# Side-chain swaps in an antibody Fv directed at a DUF2007 protein

The target was a DUF2007 domain-containing protein from Planctomycetia, possibly one domain of a longer chain. Its site comprised several strands and adjoining loops.

Target sequence: MRVDICSREDMETQALLLQALAEIGAIPDQGAILDLPLGQGLHRFIAPDGMLTVFADAWGVDLEGPDDLVQRVQMAMAKA

Starting Fv: VH: EVTLKESGPALVKPTQTLTLTCTFSGFSLSTDSLRFGWIRQPPGKALEWLANIMRGDEKDYNPSLKNRLTISKDTSKNQVVLTMTNMDPVDTATYYCARYIPGRGLVWGQGTMVTVSS VL: DIQMTQSPSSLSASVGDRVTITCLASEDIAILLAWYQQKPGKAPKLLIYAASRLESGVPSRFSGSGSGTDYTLTISSLQPEDFATYYCQQGYDLPLTFGGGTKVEIK

Predicted structure:
């Protein structure tokens, strides 16, 4: 499952995304340090039950991963 | 899968306004999250990005052409429209509609050739 | 603007040859680079994305590599259907910019 999250300049929604990832137990792949706005490129997050990838590029910020994980992230973001 | 088809005039006179329509199909009815762009290619020359339209009707334009370009999206008609004002012979090109696939790149329509001459 | 310098501008090769095309970005683009194939009268077709990831349905003789500013497209054994023009494109920042193209011709 792959979903559109926000624009590159939307630091508030990017912060909600990182908070939601942390809430579901998805941590940055080993050695990663994350600042806002997210650096351009691919950012991998490891959860107990799979991997999520955040894409930051000229077109915006997107989330990809297993359907259940992505849906859990979206639910966590909506609570905020 | 997703298909894109450009439509518009093959011939435009200098100073006229060009209106191009991209019709897309094969998507679900939830098309507001889809991302589209326009790219042109003059005969025998490099590809040049013109504009894109994003979720929530966010728009970006090539700065060198910003004052001449308008992009819009009508999800009820499955259309993306580009308007380019004050056409000149140097604007003669094939115009492509494209869809951005997140984390990948562009999927292109077949293109439509637009010739600008008197 | 990020300038993309592609080389060579053209090359002649025989079927079965290994072909290498390079693309240099004017600044670090964090592997956000795509390669397209364009045949005469046709739209560009995506081959490689994120510098090295092969698009579905693209033959495995195509491969991409690189990081930072330096990127390479390789065709390991050139086939008759591979005669085309190839473009790189950075997706890192706006405006989106393309390399000048490399025309691959049969010798």
């Amino acid at each position: 499952m792959r979903v559109d999250i926000c624009s590159r300049e939307d630091m508030e929604t990017q912060a909600l995304l990182l908070q939601a990832l942390a809430e579901i137990g998805a941590i940055p792949d080993q050695g990663a340090i994350l600042d806002l706005p997210l650096g351009q490129g691919l950012h991998r997050f490891i959860a107990p039950d799979g991997m999520l990838t955040v894409f930051a590029d000229a077109w915006g910020v997107d989330l990809e991963g297993p359907d259940d994980l992505v849906q859990r992230v979206q639910m966590a973001m909506a609570k905020a | 899968e997703v298909t894109l088809k450009e439509s518009g005039p093959a011939l435009v006179k200098p100073t006229q306004t060009l209106t191009l329509t991209c019709t897309f199909s094969g998507f679900s009815l939830s098309t507001d999250s889809l991302r589209f762009g326009w790219i042109r290619q003059p005969p025998g020359k490099a590809l040049e990005w013109l504009a894109n339209i994003m979720r929530g009707d966010e728009k970006d334009y090539n700065p060198s052409l910003k004052n001449r370009l308008t992009i819009s999206k009508d999800t009820s008609k499955n259309q993306v429209v580009l308007t380019m004002t004050n056409m000149d012979p140097v604007d003669t090109a094939t115009y492509y509609c494209a869809r951005y696939i997140p984390g990948r790149g562009l999927v292109w329509g077949q293109g439509t050739m637009v010739t600008v001459s008197s | 603007d990020i300038q993309m310098t592609q080389s060579p501008s053209s090359l002649s090769a025989s079927v079965g040859d290994r072909v290498t095309i390079t693309c240099l970005a004017s600044e670090d683009i964090a592997i956000l680079l795509a390669w397209y194939q364009q045949k005469p009268g046709k739209a560009p077709k995506l081959l490689i994305y994120a510098a090295s990831r092969l698009e579905s349905g693209v033959p495995s003789r195509f491969s991409g590599s690189g990081s930072g500013t330096d990127y390479t497209l390789t065709i390991s054994s050139l086939q008759p259907e591979d005669f085309a023009t190839y473009y790189c494109q950075q997706g890192y920042d706006l405006p989106l910019t393309f390399g000048g193209g490399t025309k691959v011709e049969i010798k």

All structures and binding effects described here were computed, not measured. Binder residues carry the prefix H: (heavy) or L: (light), target residues carry none, and numbering is sequential along each chain.

The target's strands presented acidic D4, D57, D62 and E64 along with basic R2, while a loop exposed A58 and W59. Each variant was compared with the parent sequence, the best design up to that point.

## The heavy chain at D4 and the light chain at A58

With H:R55G, the binder was predicted to hold the target less firmly. In CDR-H2, the arginine had lain against D4, formed a salt bridge with it and hydrogen-bonded to the I5 backbone. Glycine has no side chain to do this, a plausible cause, although the variant could not be placed reliably.

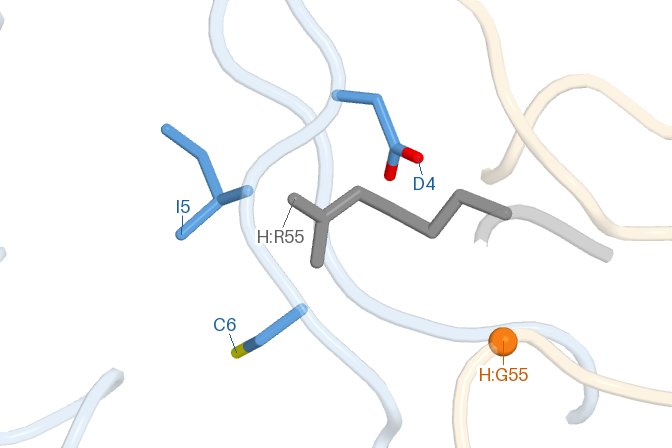
H:R55G near target D4, I5 and C6, with the old side chain in gray, the new residue in orange and target residues in blue. These views use one predicted model apiece and draw its polar contacts as dashes; the text goes by what most predictions agree on, which may be fewer bonds.

For H:R55K/L:L94F, predicted binding improved, and the variant became the parent sequence. The lysine kept no stable hold on the target, whereas the CDR-L3 phenylalanine retained leucine's contact with A58 and also reached W59. Elsewhere, L:Y92 gained a backbone hydrogen bond with A58, and H:P102 lost one to R2. This variant alone could not apportion credit between the swaps.

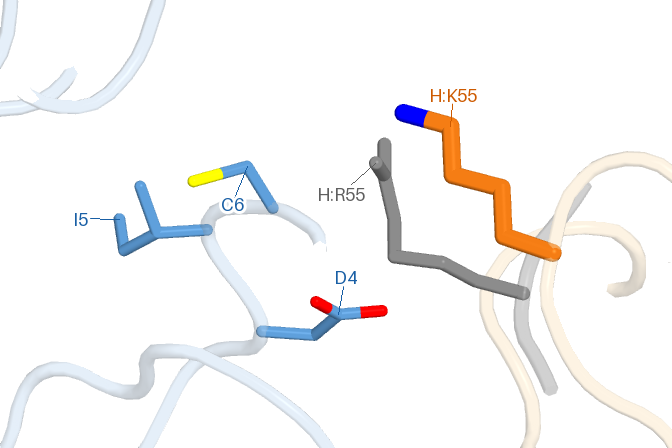
H:R55K with target D4, I5 and C6.

## The surroundings of W59

H:R35N appeared detrimental to modelled binding. This CDR-H1 arginine had formed salt bridges with D4 and D62, rested against W59 and hydrogen-bonded to its backbone. Short, neutral asparagine probably could not span that network, though its own contacts remained uncertain.

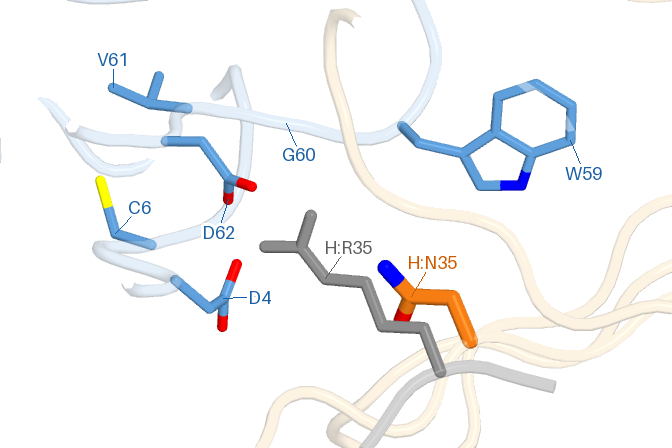
H:R35N with target residues including D4, W59 and D62.

H:Y100W/H:G103Y was predicted to weaken binding greatly. In CDR-H3, H:Y100 had hydrogen-bonded to D57 and touched W59, while the H:G103 backbone had bonded to D62. The larger rings may have crowded the loop, but no dependable structure emerged, and neither swap could be blamed individually.

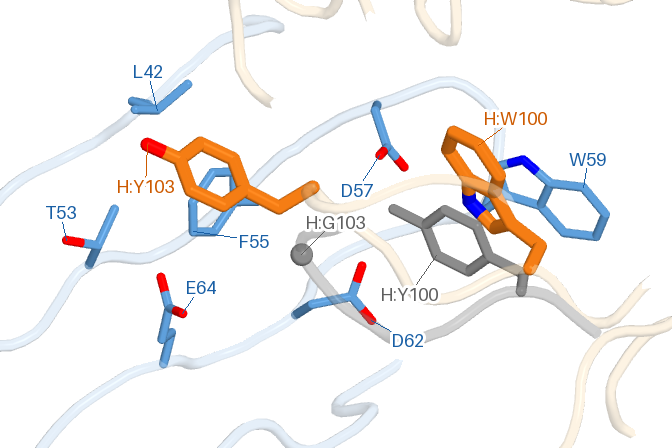
H:Y100W/H:G103Y laid onto the parent's pose, with target residues including F55, D57, W59 and D62.

The reversal L:F94L gave a binder expected to bind more weakly than the parent sequence. Leucine still met A58 but no longer reached W59. This isolated phenylalanine's advantage over leucine in this background, and H:R55K/L:L94F was retained.

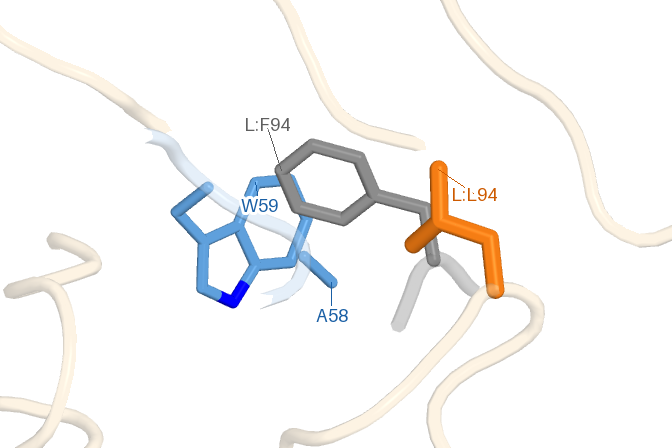
L:F94L with target A58 and W59.

## Heavy-chain residues facing D4 and R2

With H:K55R, the binder held the target more firmly in the prediction, and the swap was carried forward. Arginine restored the D4 salt bridge that lysine had not sustained. Because both are positive, the difference probably lay in arginine's longer reach and flat guanidinium group, which pairs well with a carboxylate.

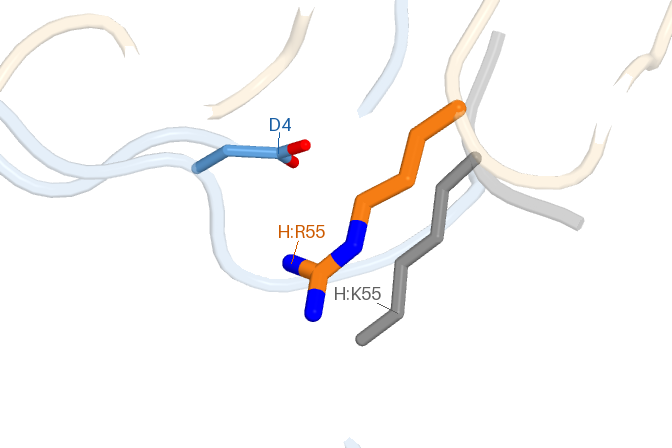
H:K55R with target D4.

For H:R104K, computed binding improved greatly, giving a new parent sequence. Both side chains lay against R2 despite sharing its charge, and lysine gave up a salt bridge with E64. However, H:P102 gained contact with R2 and V3, and the H:G103 backbone gained a hydrogen bond to R2. The slimmer lysine may have let CDR-H3 settle closer to the strand, outweighing the lost ion pair.

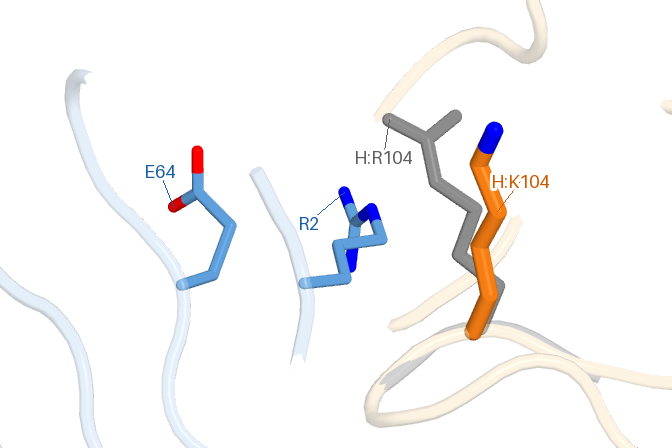
H:R104K with target R2 and E64.

H:R55S appeared highly detrimental to predicted binding. Arginine had paired with D4 and touched C6, whereas serine made no lasting contact. The newly acquired contacts of H:P102 and H:G103 also disappeared, suggesting that the CDR-H2 arginine helped keep CDR-H3 seated.

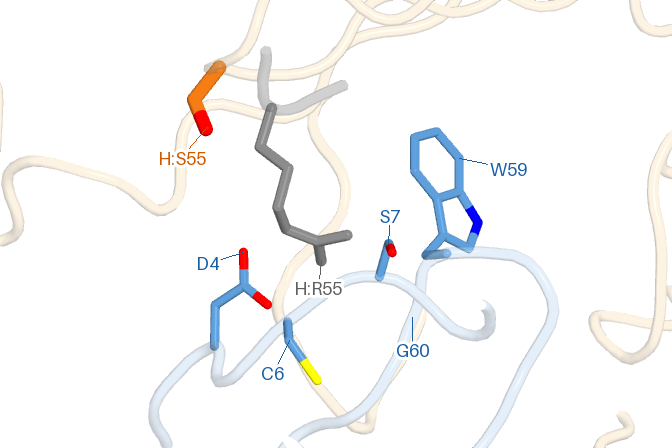
H:R55S with target residues including D4, C6 and S7.

## CDR-H3 opposite D57

H:Y100K was predicted to strengthen binding and entered the parent sequence. Tyrosine's hydrogen bond to D57 became a salt bridge, and contact with W59 persisted, although L:Y49 no longer leaned on R2. Lysine seemed to suit both neighbours, offering a charged tip to the aspartate and a hydrocarbon stem to the tryptophan.

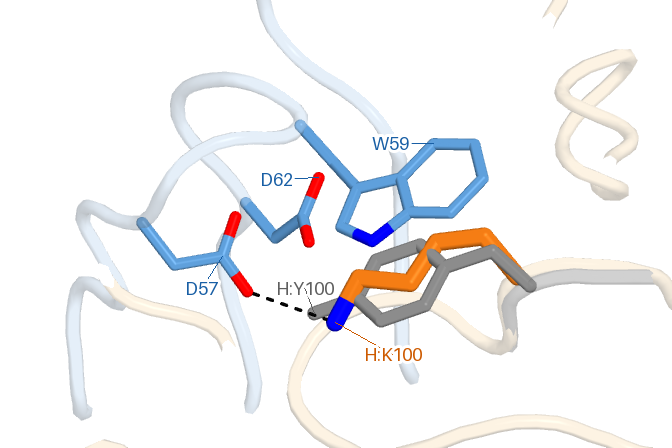
H:Y100K with target D57, W59 and D62.

The H:K100L variant was computed to bind far more weakly than the parent sequence. Leucine preserved the W59 contact but could not pair with D57. Although H:P102 and H:G103 found new contacts, H:R35 lost its D62 salt bridge and its packing against D4, and H:N52 parted from W59. Hydrophobic contact alone therefore seemed insufficient beside this acidic patch.

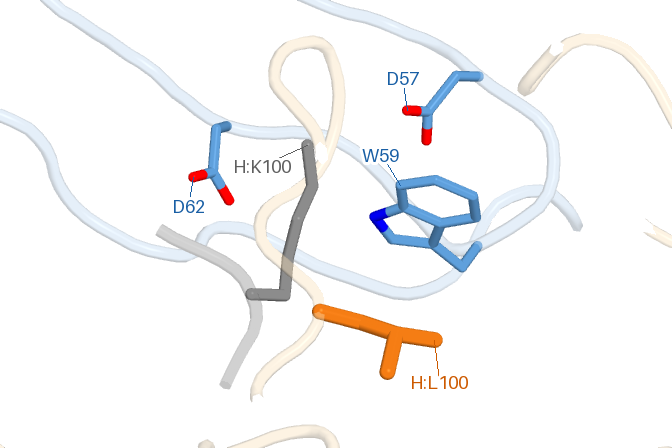
H:K100L with target D57, W59 and D62.

## CDR-L3 along A58

With L:G91N/L:D93E, the modelled binder held the target about as firmly, and the parent sequence was kept. Asparagine preserved glycine's backbone-to-backbone hydrogen bond with A58, an interaction that needs no particular side chain. Glutamate, like the aspartate before it, only grazed A58.

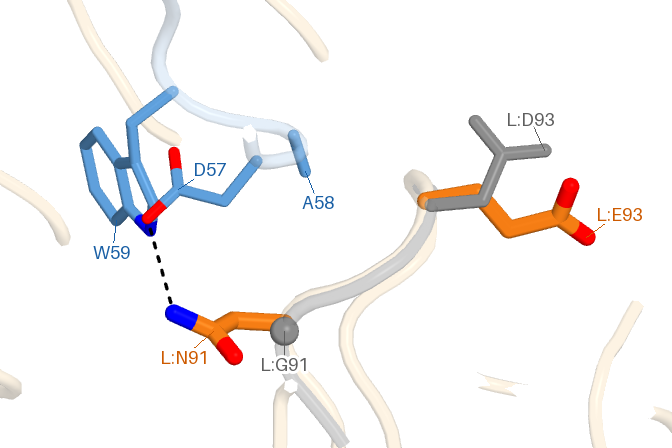
L:G91N/L:D93E with target D57, A58 and W59.

For L:F94N, predicted binding was essentially unchanged, and the swap was not adopted. Asparagine lost the ring's packing against A58 and W59 and merely brushed A58. The contacts did not explain why this was tolerated when leucine had not been, although the parent sequence had changed in between.

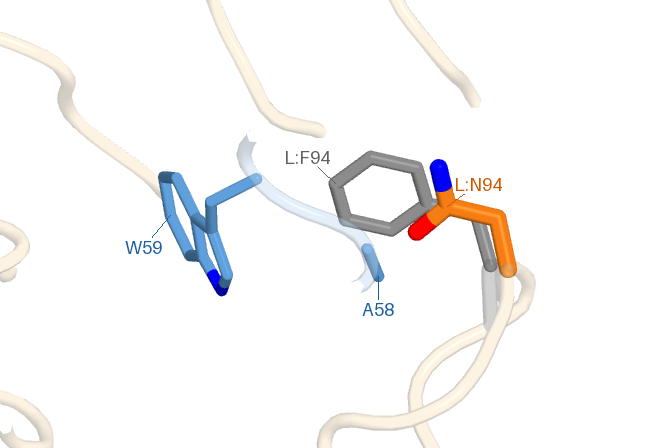
L:F94N with target A58 and W59.

## The heavy chain across the strands

H:F36N/H:G103A appeared inconsequential for computed binding and was not carried forward. Either residue at H:36 scarcely reached W59. Alanine kept glycine's backbone hydrogen bonds to R2 and D62 and added packing against R2, F55 and E64, while H:P102 reached D4 and L:Y49 reached F55. These gains may have been offset at W59, which lost its hydrogen bond from H:R35 and its contact with H:L106.

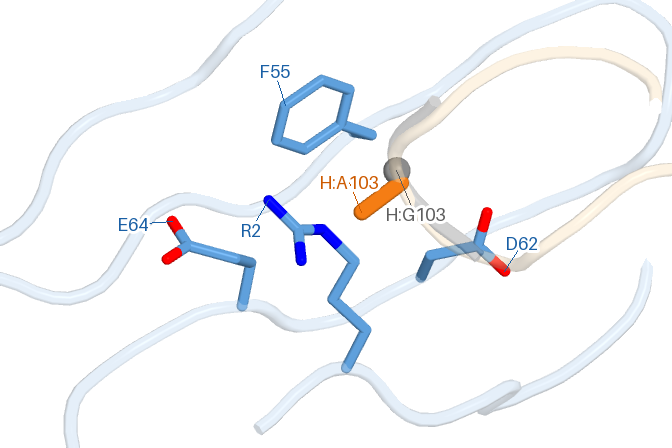
H:G103A with target R2, F55, D62 and E64.

H:P102H was predicted to weaken binding. Histidine retained the backbone hydrogen bond to R2 and the contacts with V3 and D62, but lay against D4 in place of R2. Meanwhile, H:R35 lost its packing against D4 and its bond to the W59 backbone, and H:L106 left W59. The larger ring, or the loss of proline's rigidity, may have disturbed these neighbours.

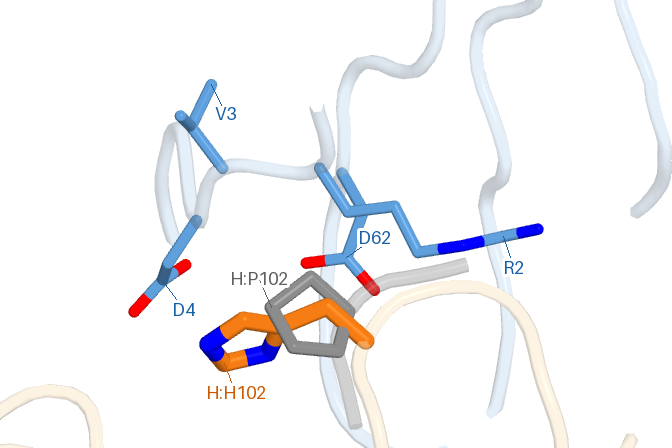
H:P102H with target R2, V3, D4 and D62.

## The CDR-L3 rim

The L:F94V variant was expected to bind about as strongly as the parent sequence, which was retained. Valine made only glancing contact with A58 and none with W59. Like asparagine, it suggested that the aromatic contact was dispensable in this background.

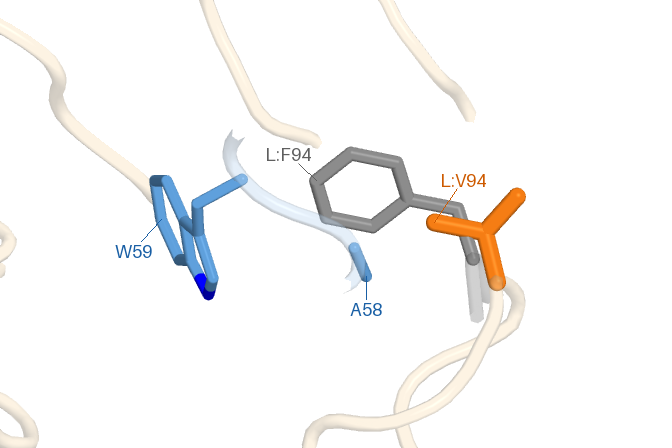
L:F94V with target A58 and W59.

With L:D93I, the binder was predicted to hold the target about as firmly, and aspartate was kept. Both residues only skimmed A58, which probably explained why acidic and hydrophobic side chains served similarly here.

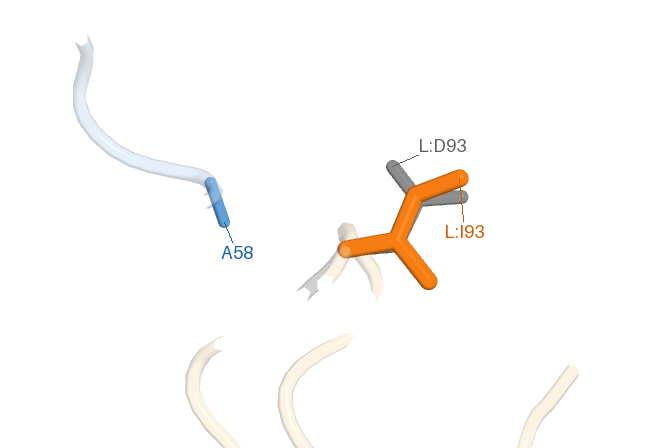
L:D93I with target A58.

## The whole interface

The best design carried H:Y100K/H:R104K/L:L94F, with arginine at H:55 as at the start. Its interface was modelled with confidence, and its predicted binding was far better than that of the starting Fv.

Final Fv: VH: EVTLKESGPALVKPTQTLTLTCTFSGFSLSTDSLRFGWIRQPPGKALEWLANIMRGDEKDYNPSLKNRLTISKDTSKNQVVLTMTNMDPVDTATYYCARKIPGKGLVWGQGTMVTVSS VL: DIQMTQSPSSLSASVGDRVTITCLASEDIAILLAWYQQKPGKAPKLLIYAASRLESGVPSRFSGSGSGTDYTLTISSLQPEDFATYYCQQGYDFPLTFGGGTKVEIK

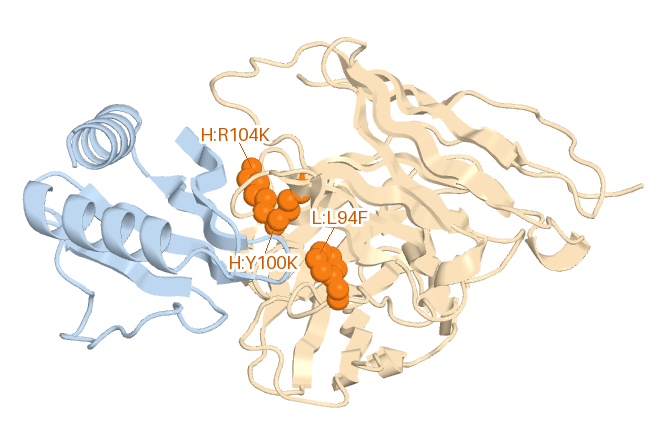
The final complex, with the target in pale blue, the binder in pale orange and side chains that differ from the start as orange spheres.

The predictions favored long, positive side chains facing the target's aspartates: arginine at H:35 for D4 and D62, arginine at H:55 for D4, and lysine at H:100 for D57. Arginine and lysine were not interchangeable, since H:55 preferred arginine while H:104, beside R2, preferred lysine. Proline at H:102 and a small residue at H:103 suited the loop's backbone bonding to the strands.

In the favored design, W59 was enclosed by residues including H:N52, H:M54, H:L106 and L:L96, while the L:G91 and L:Y92 backbones held A58. L:93 was permissive, and L:94 accepted phenylalanine, asparagine or valine, although leucine fared worse in an earlier background. The predictions disfavored removing the positive charges facing the aspartates, placing histidine at H:102, and introducing bulkier aromatics at H:100 and H:103 together.